Shaping a nanobody against the pyrin domain of mouse Pyrin and HIN domain-containing protein 1

The nanobody covers a mostly helical surface on the pyrin domain of mouse Pyrin and HIN domain-containing protein 1, where a hydrophobic patch lies among charged and polar side chains.

Target sequence: MVNEYKRIVLLTGLMGINDHDFRMVKSLLSKELKLNRMQDQYDRVKIADLMEDKFPKDAGVDQLIKLYKQIPGLGDIANKLKNEKAK

Starting nanobody: DVQLVESGGGLVQPGGSLRLSCAASGFTSRIRLMGWFRQAPGKEREFIGAIIRRDGEIFYAVSVKGRFTISRDNSKNTLYLQMNSLRPEDTAVYYCAAEALISGGRDSVYIYWGQGTLVTVSS

Here is the predicted structure of the unmutated complex.
Amino acid sequence: MVNEYKRIVLLTGLMGINDHDFRMVKSLLSKELKLNRMQDQYDRVKIADLMEDKFPKDAGVDQLIKLYKQIPGLGDIANKLKNEKAK
Amino acid sequence: DVQLVESGGGLVQPGGSLRLSCAASGFTSRIRLMGWFRQAPGKEREFIGAIIRRDGEIFYAVSVKGRFTISRDNSKNTLYLQMNSLRPEDTAVYYCAAEALISGGRDSVYIYWGQGTLVTVSS
């Protein structure tokens, strides 16, 4: 089985942003993903796993698109995510 | 810290093959994901493929699936990209990247990038 949505979330969405922005994204997703005080140790692979568990099918990609459109500097990544999802 | 050094780039004819290597050093036991990206002049950086250390799961971009293969050596500190059936549109600087969990600072998770290796596919 192909992990297309995990690929898009992890490799385009999470690996596509720098470490500073990743830390901010973790903070903004902390309640939704129920992250604990160890969230500084959650890497992009772990966040992608949690998003896969929380959001069925392509909903995790949609969540990142929505979030990144509201963050200055991440608009281009939001467009990449939208384009990858359409493929 | 993790250091990544790419090698194997060069000039190749369309239809040809190249094998890129990425040697990782430093805190390599902390690496959780390694992958390849490329950037052609005037274009945005593009994901090529990656391997997750935990389970060995490998992902490829649609544009290279079936033509490119990712593998690791036995130590898992060297990542390879075998590129077959190369086309002029594969011309780019190819970068190795790794995500690692490093203790000792306020931030524990970092992405490390190599300096890149140029691949030119031309007659």

Numbering runs sequentially along each chain, not by an antibody scheme. The target's patch comprises Leu10, Leu11, Met15 and Val45, with Asp19 and the stretch from Asp40 to Arg44 providing polar partners. All structures and changes in binding described here are computed, and none is measured. Each candidate carries swaps in the binder and is compared with the template, the best design so far.

What does E57Y+I111L do to the starting design?

Result: It ranks worse. Beforehand, binder Glu57 in CDR2 forms a salt bridge with target Lys6, and Ile111 in CDR3 rests against target Met15 and Arg44. The candidate cannot be placed reliably on the target, so its contacts offer no explanation and neither swap can be singled out.

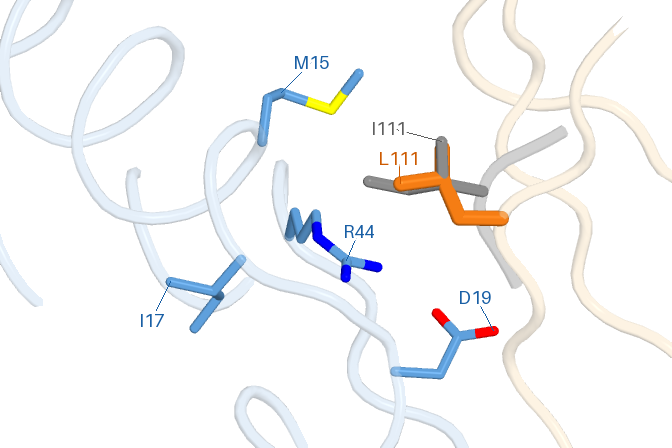
I111L near target Met15, Asp19 and Arg44, with the old side chain gray, the new one orange and target residues blue. The close-ups each come from a single predicted structure, whose polar contacts are dashed; a bond that most other predictions lack is treated as absent in the text.

How does R32F+R54V+S108H fare?

Result: The ranking is about the same, and the template stays. In CDR1, Phe32 touches target Asp43 as arginine did. Binder Val54 gives up a salt bridge to target Asp49, while binder His108 gains hydrogen bonds to target Arg23 and Asp40. Gain and loss may cancel.

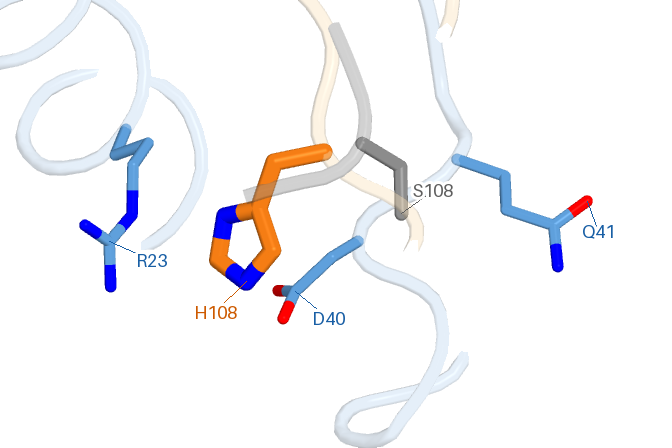
S108H beside target Arg23, Asp40 and Gln41.

What happens with L33I+V109P?

Result: This candidate is predicted to bind better and becomes the template. Ile33 in CDR1 covers the same target residues as leucine: Leu10, Met15 and Val45. Pro109 in CDR3 keeps valine's contact with target Asp43 and also reaches Gln41. Proline restricts the backbone and may hold the loop in a suitable shape, although the two swaps are not separated here.

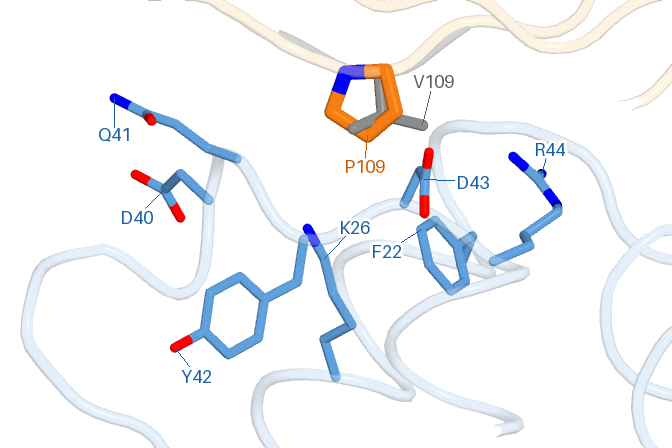
V109P with target Phe22, Lys26 and Asp40 through Arg44.

What is the effect of I111K?

Result: The calculation strongly disfavors it. Binder Ile111 lies against target Met15 and Arg44, its backbone hydrogen-bonded to Asp19, whereas the lysine variant has no dependable modelled position. A positive charge probably sits poorly between a hydrophobic methionine and a positive arginine.

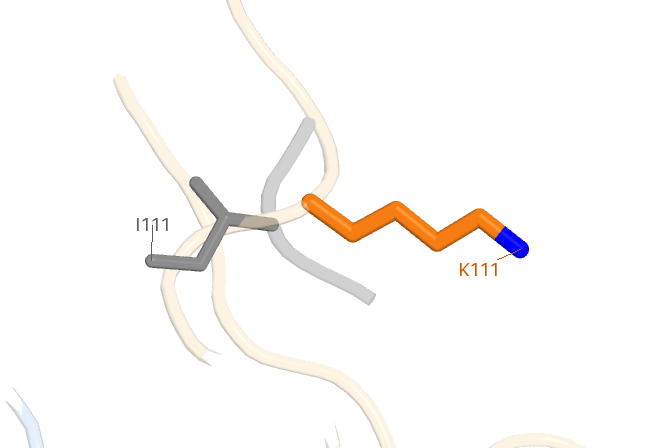
I111K, with the old binder laid onto the new pose.

How does R32K+Y110R compare?

Result: It ranks better, and both swaps are carried forward. Binder Lys32 still touches target Asp43, though without the salt bridge that arginine makes in the template. Arg110 in CDR3 meets target Asp19 as tyrosine did, and binder Pro109 gains contact with target Phe22. A positive side chain may suit the acidic Asp19, but no salt bridge appears there.

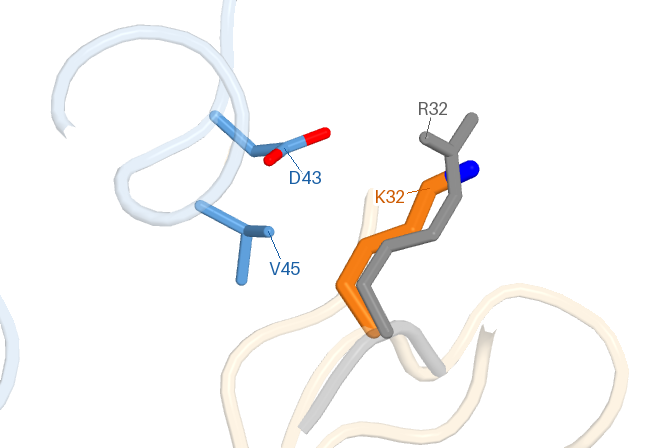
R32K next to target Asp43 and Val45.

What if K32R is made alone?

Result: Predicted binding is worse. Binder Arg32 regains the salt bridge to target Asp43 and also touches Val45, so the contacts do not explain the decline. This single swap does show that lysine is preferred here, and that an added salt bridge need not improve a design.

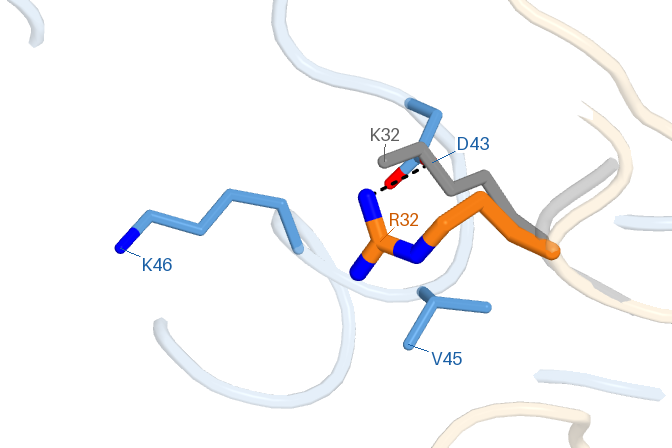
K32R with target Asp43, Val45 and Lys46.

Where does A50G+R54W+S108K land?

Result: It ranks worse than the template. Binder Gly50 lacks the methyl group with which alanine touches target Leu11. Binder Trp54 trades the salt bridge with target Asp49 for contact with Val45, and binder Lys108 settles against target Asp40, which serine only grazed. Either loss in CDR2 could contribute.

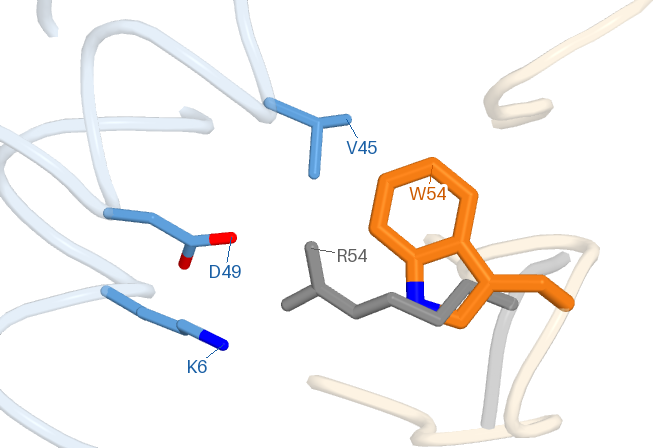
R54W among target Lys6, Val45 and Asp49.

What comes of I33L+R110Y?

Result: Predicted binding is essentially unchanged, so the template is kept. Both swaps restore starting residues. Binder Leu33 still covers target Leu10, Met15 and Val45, and binder Tyr110 still meets target Asp19. Both positions seem to accept either residue, unless opposite effects cancel.

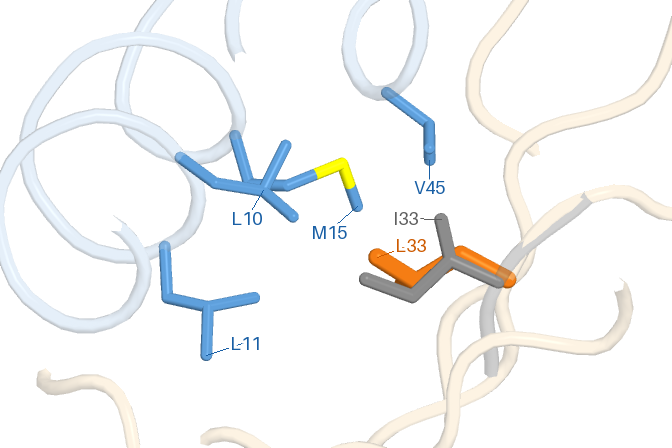
I33L against target Leu10, Leu11, Met15 and Val45.

How is E99K+R110Y judged?

Result: It is predicted to bind far worse, and no trustworthy complex emerges. In the template, Glu99 of CDR3 forms a salt bridge with target Arg44 and a hydrogen bond to its backbone. Lysine would set a positive charge against that arginine. This reversal is the likelier cause, since R110Y, beside target Asp19, is tolerated in the previous candidate.

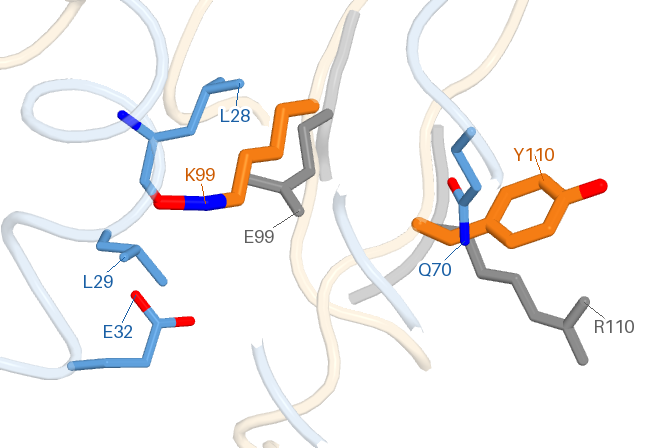
E99K+R110Y, with the old binder laid onto the new pose and target Leu28, Leu29, Glu32 and Gln70 drawn.

What does D107T change?

Result: This CDR3 swap is disfavored by the calculation. Threonine leans on target Gln41, which aspartate only brushes. Elsewhere, binder Ile33 and Ile52 lose contact with target Leu10, and binder Glu44 loses its salt bridge to target Lys80. The local gain may come with a shift that costs more elsewhere.

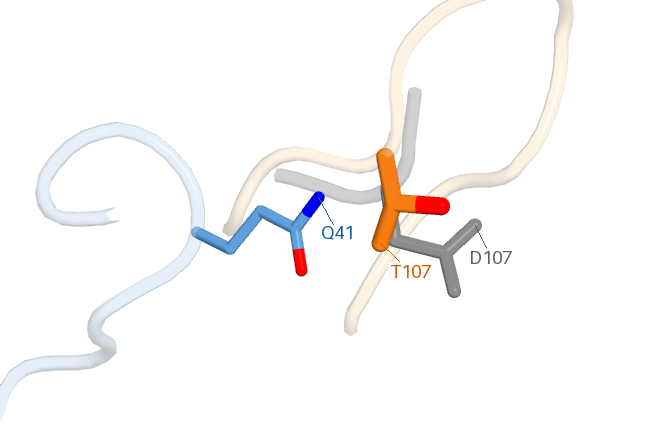
D107T beside target Gln41.

What about I33M+P109H?

Result: The pair ranks far worse. Binder Met33 adds target Leu11 to its hydrophobic partners, while binder His109 hydrogen-bonds to target Lys26 and leaves Gln41. Binder Lys32 and Ile52 part from target Asp43 and Leu10, respectively. Longer side chains or the loss of proline's rigidity may disturb the fit, but neither swap is isolated.

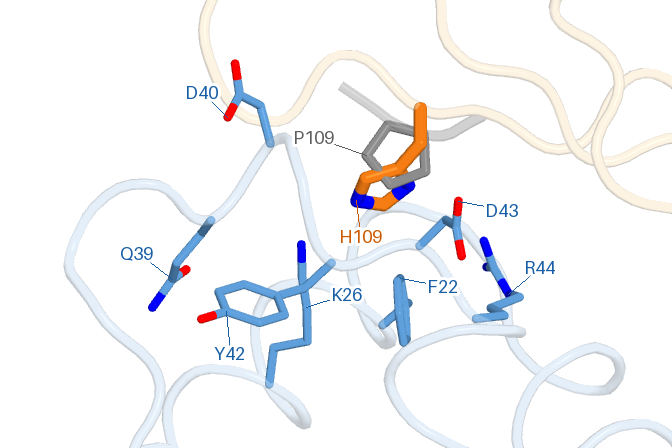
P109H with target Phe22, Lys26, Asp40 and Asp43.

How does K32R+I33L+R110Y turn out?

Result: It is predicted to bind worse. Binder Leu33 and Tyr110 keep their predecessors' contacts, and binder Arg32 adds the salt bridge to target Asp43, while framework Phe37 loses target Met15. Because I33L+R110Y is about neutral and K32R alone ranks worse, arginine is the probable cause.

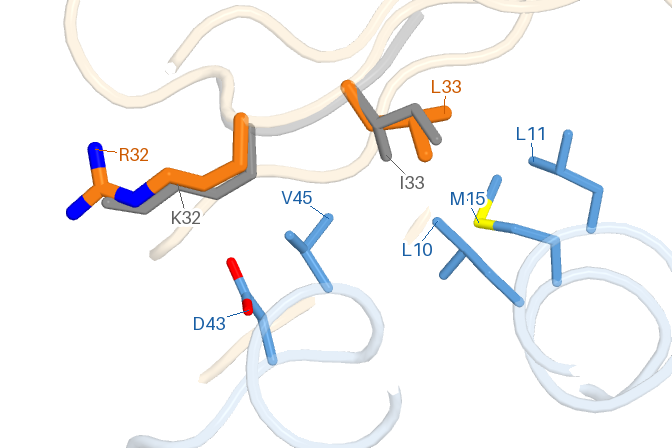
K32R+I33L near target Leu10, Leu11, Met15, Asp43 and Val45.

What does I111L do by itself?

Result: It ranks slightly better and joins the template. Leucine preserves isoleucine's contacts with target Met15 and Arg44 and the backbone hydrogen bond to Asp19. Its different branching may fit a little more comfortably. The earlier result for E57Y+I111L may therefore reflect Tyr57 in the binder, though the template has since changed.

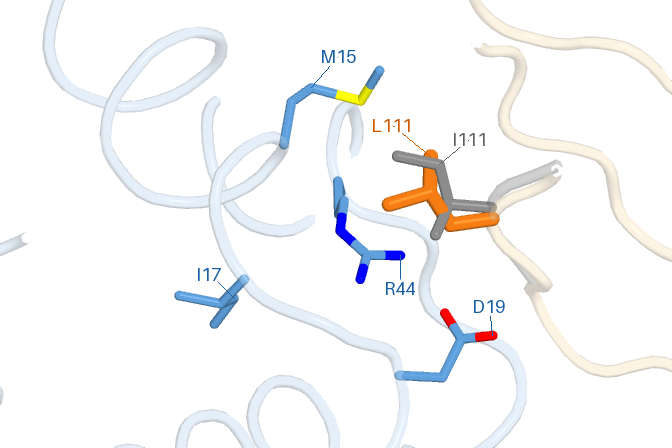
I111L with target Met15, Ile17, Asp19 and Arg44.

What follows from R30S+R53S+D107P?

Result: The calculation shows no clear preference, and the swaps are not kept. Binder positions 30 and 53 have no lasting contact with the target as either arginine or serine, which may explain their tolerance. Binder Pro107 only skims target Asp40 and Gln41, whereas aspartate rests on Gln41 in this template.

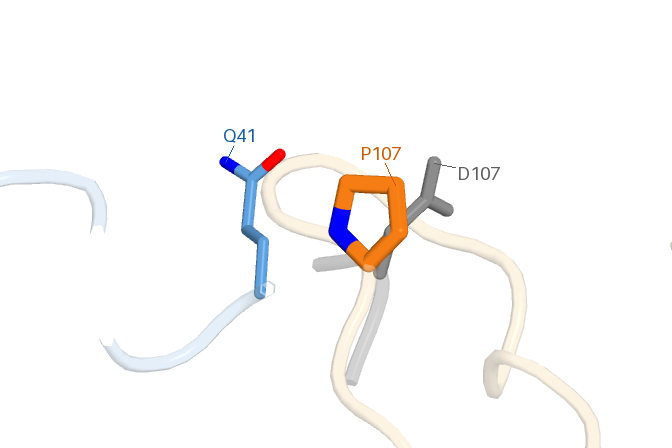
D107P next to target Gln41.

How does L101Y rank?

Result: It ranks level with the template, which stays. Leu101 in CDR3 hardly reaches target Gln41 and Asp43, whereas tyrosine lies against both and hydrogen-bonds to them. Exposed polar groups already bond to water, so exchanging those bonds for new ones may bring little net gain.

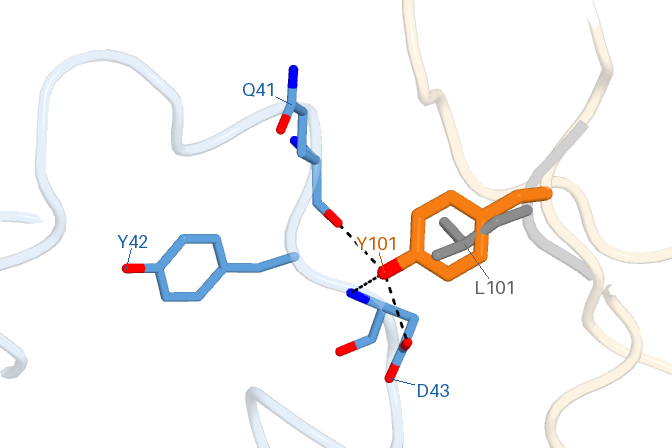
L101Y alongside target Gln41, Tyr42 and Asp43.

What is the outcome of I102T+D107P+S108I?

Result: The calculation favors it, and it becomes the template. Binder position 102 makes no consistent target contact before or after. Binder Pro107 touches target Gln41 more lightly than aspartate, and binder Ile108, like serine, only grazes target Asp40. These contacts do not account for the gain. CDR3 shape might, but no single swap earns the credit, and D107P in other company brought no change.

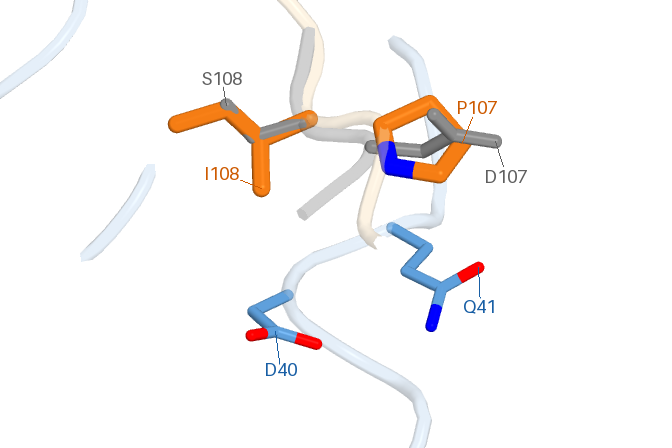
D107P+S108I near target Asp40 and Gln41.

How does I108Y+P109T perform?

Result: Binding is predicted to be worse. Binder Tyr108 makes fuller contact with target Asp40, and binder Thr109 keeps proline's partners while adding a hydrogen bond between its backbone and that of Asp40. However, Phe59 in CDR2 loses target Asn3 and Lys6. Giving up proline's constraint may outweigh the new contacts.

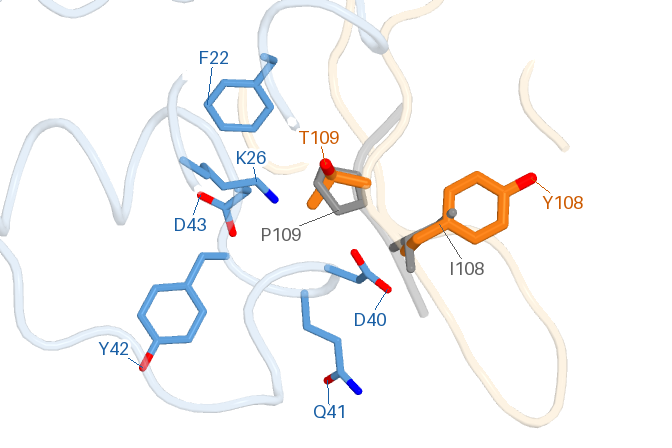
I108Y+P109T with target Phe22, Lys26 and Asp40 through Asp43.

What does A50F+P109N bring?

Result: It ranks far worse. Binder Phe50 reaches beyond target Leu11 to Met15, while nearby binder Ile52 moves from target Leu10 to Val45. Binder Asn109 leaves target Gln41 and hydrogen-bonds to the backbone of Asp40 and Tyr42. The large ring may crowd the hydrophobic patch, and removing proline may loosen CDR3, but their shares are unknown.

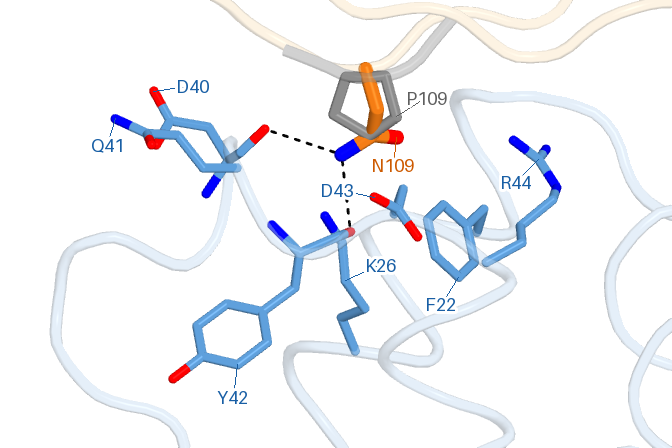
P109N among target Phe22, Lys26 and Asp40 through Arg44.

Where does P107D+R110Y stand?

Result: It is disfavored by the calculation. Binder Asp107 and Tyr110 make fuller contact with target Gln41 and Asp19, respectively, than proline and arginine do, while binder Phe59 loses target Asn3. The contacts give no clear reason for the decline, though proline may help shape this version of the loop.

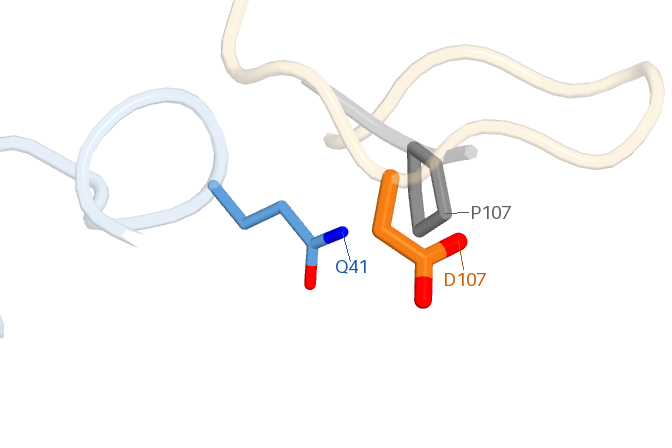
P107D beside target Gln41.

The best design overall is the template formed by I102T+D107P+S108I. Relative to the start it carries R32K+L33I+I102T+D107P+S108I+V109P+Y110R+I111L. It is predicted to bind far better than the starting nanobody, and its interface is modelled with confidence.

Final sequence: DVQLVESGGGLVQPGGSLRLSCAASGFTSRIKIMGWFRQAPGKEREFIGAIIRRDGEIFYAVSVKGRFTISRDNSKNTLYLQMNSLRPEDTAVYYCAAEALTSGGRPIPRLYWGQGTLVTVSS

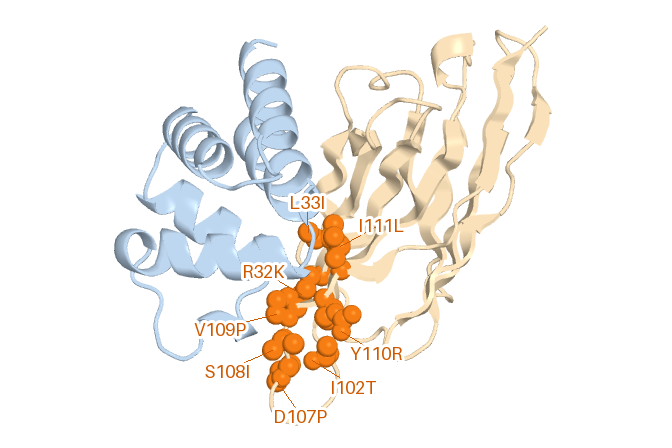
The whole final complex, with the target pale blue, the binder pale orange and side chains that differ from the start as orange spheres.

What does this target want from a binder?

The predictions favor a hydrophobic cover over target Leu10, Leu11, Met15 and Val45, supplied by binder Ile33, Phe37, Phe47, Ala50, Ile52, Phe59 and Leu111. Isoleucine or leucine suits binder positions 33 and 111, with a slight edge for leucine at 111. Alanine appears to be a good size at 50, although glycine and phenylalanine are tried only alongside other swaps.

Around that patch, the favored design pairs binder Glu99 with target Arg44, and binder Arg54, Glu44 and Arg106 with target Asp49, Lys80 and Asp40, respectively. Lysine is preferred to arginine at binder position 32. In CDR3, the predictions favor Pro109 against target Gln41 and Asp43, together with binder Thr102, Pro107 and Ile108 as a group.

They argue against lysine at binder position 111 and probably at 99, threonine at 107, and replacing Pro109, since every candidate that removes it ranks worse. Extra hydrogen bonds to the target's Asp40 to Asp43 stretch do not accompany a better ranking in any candidate, so preserving the hydrophobic fit and the shape of CDR3 looks more promising than adding polar contacts there.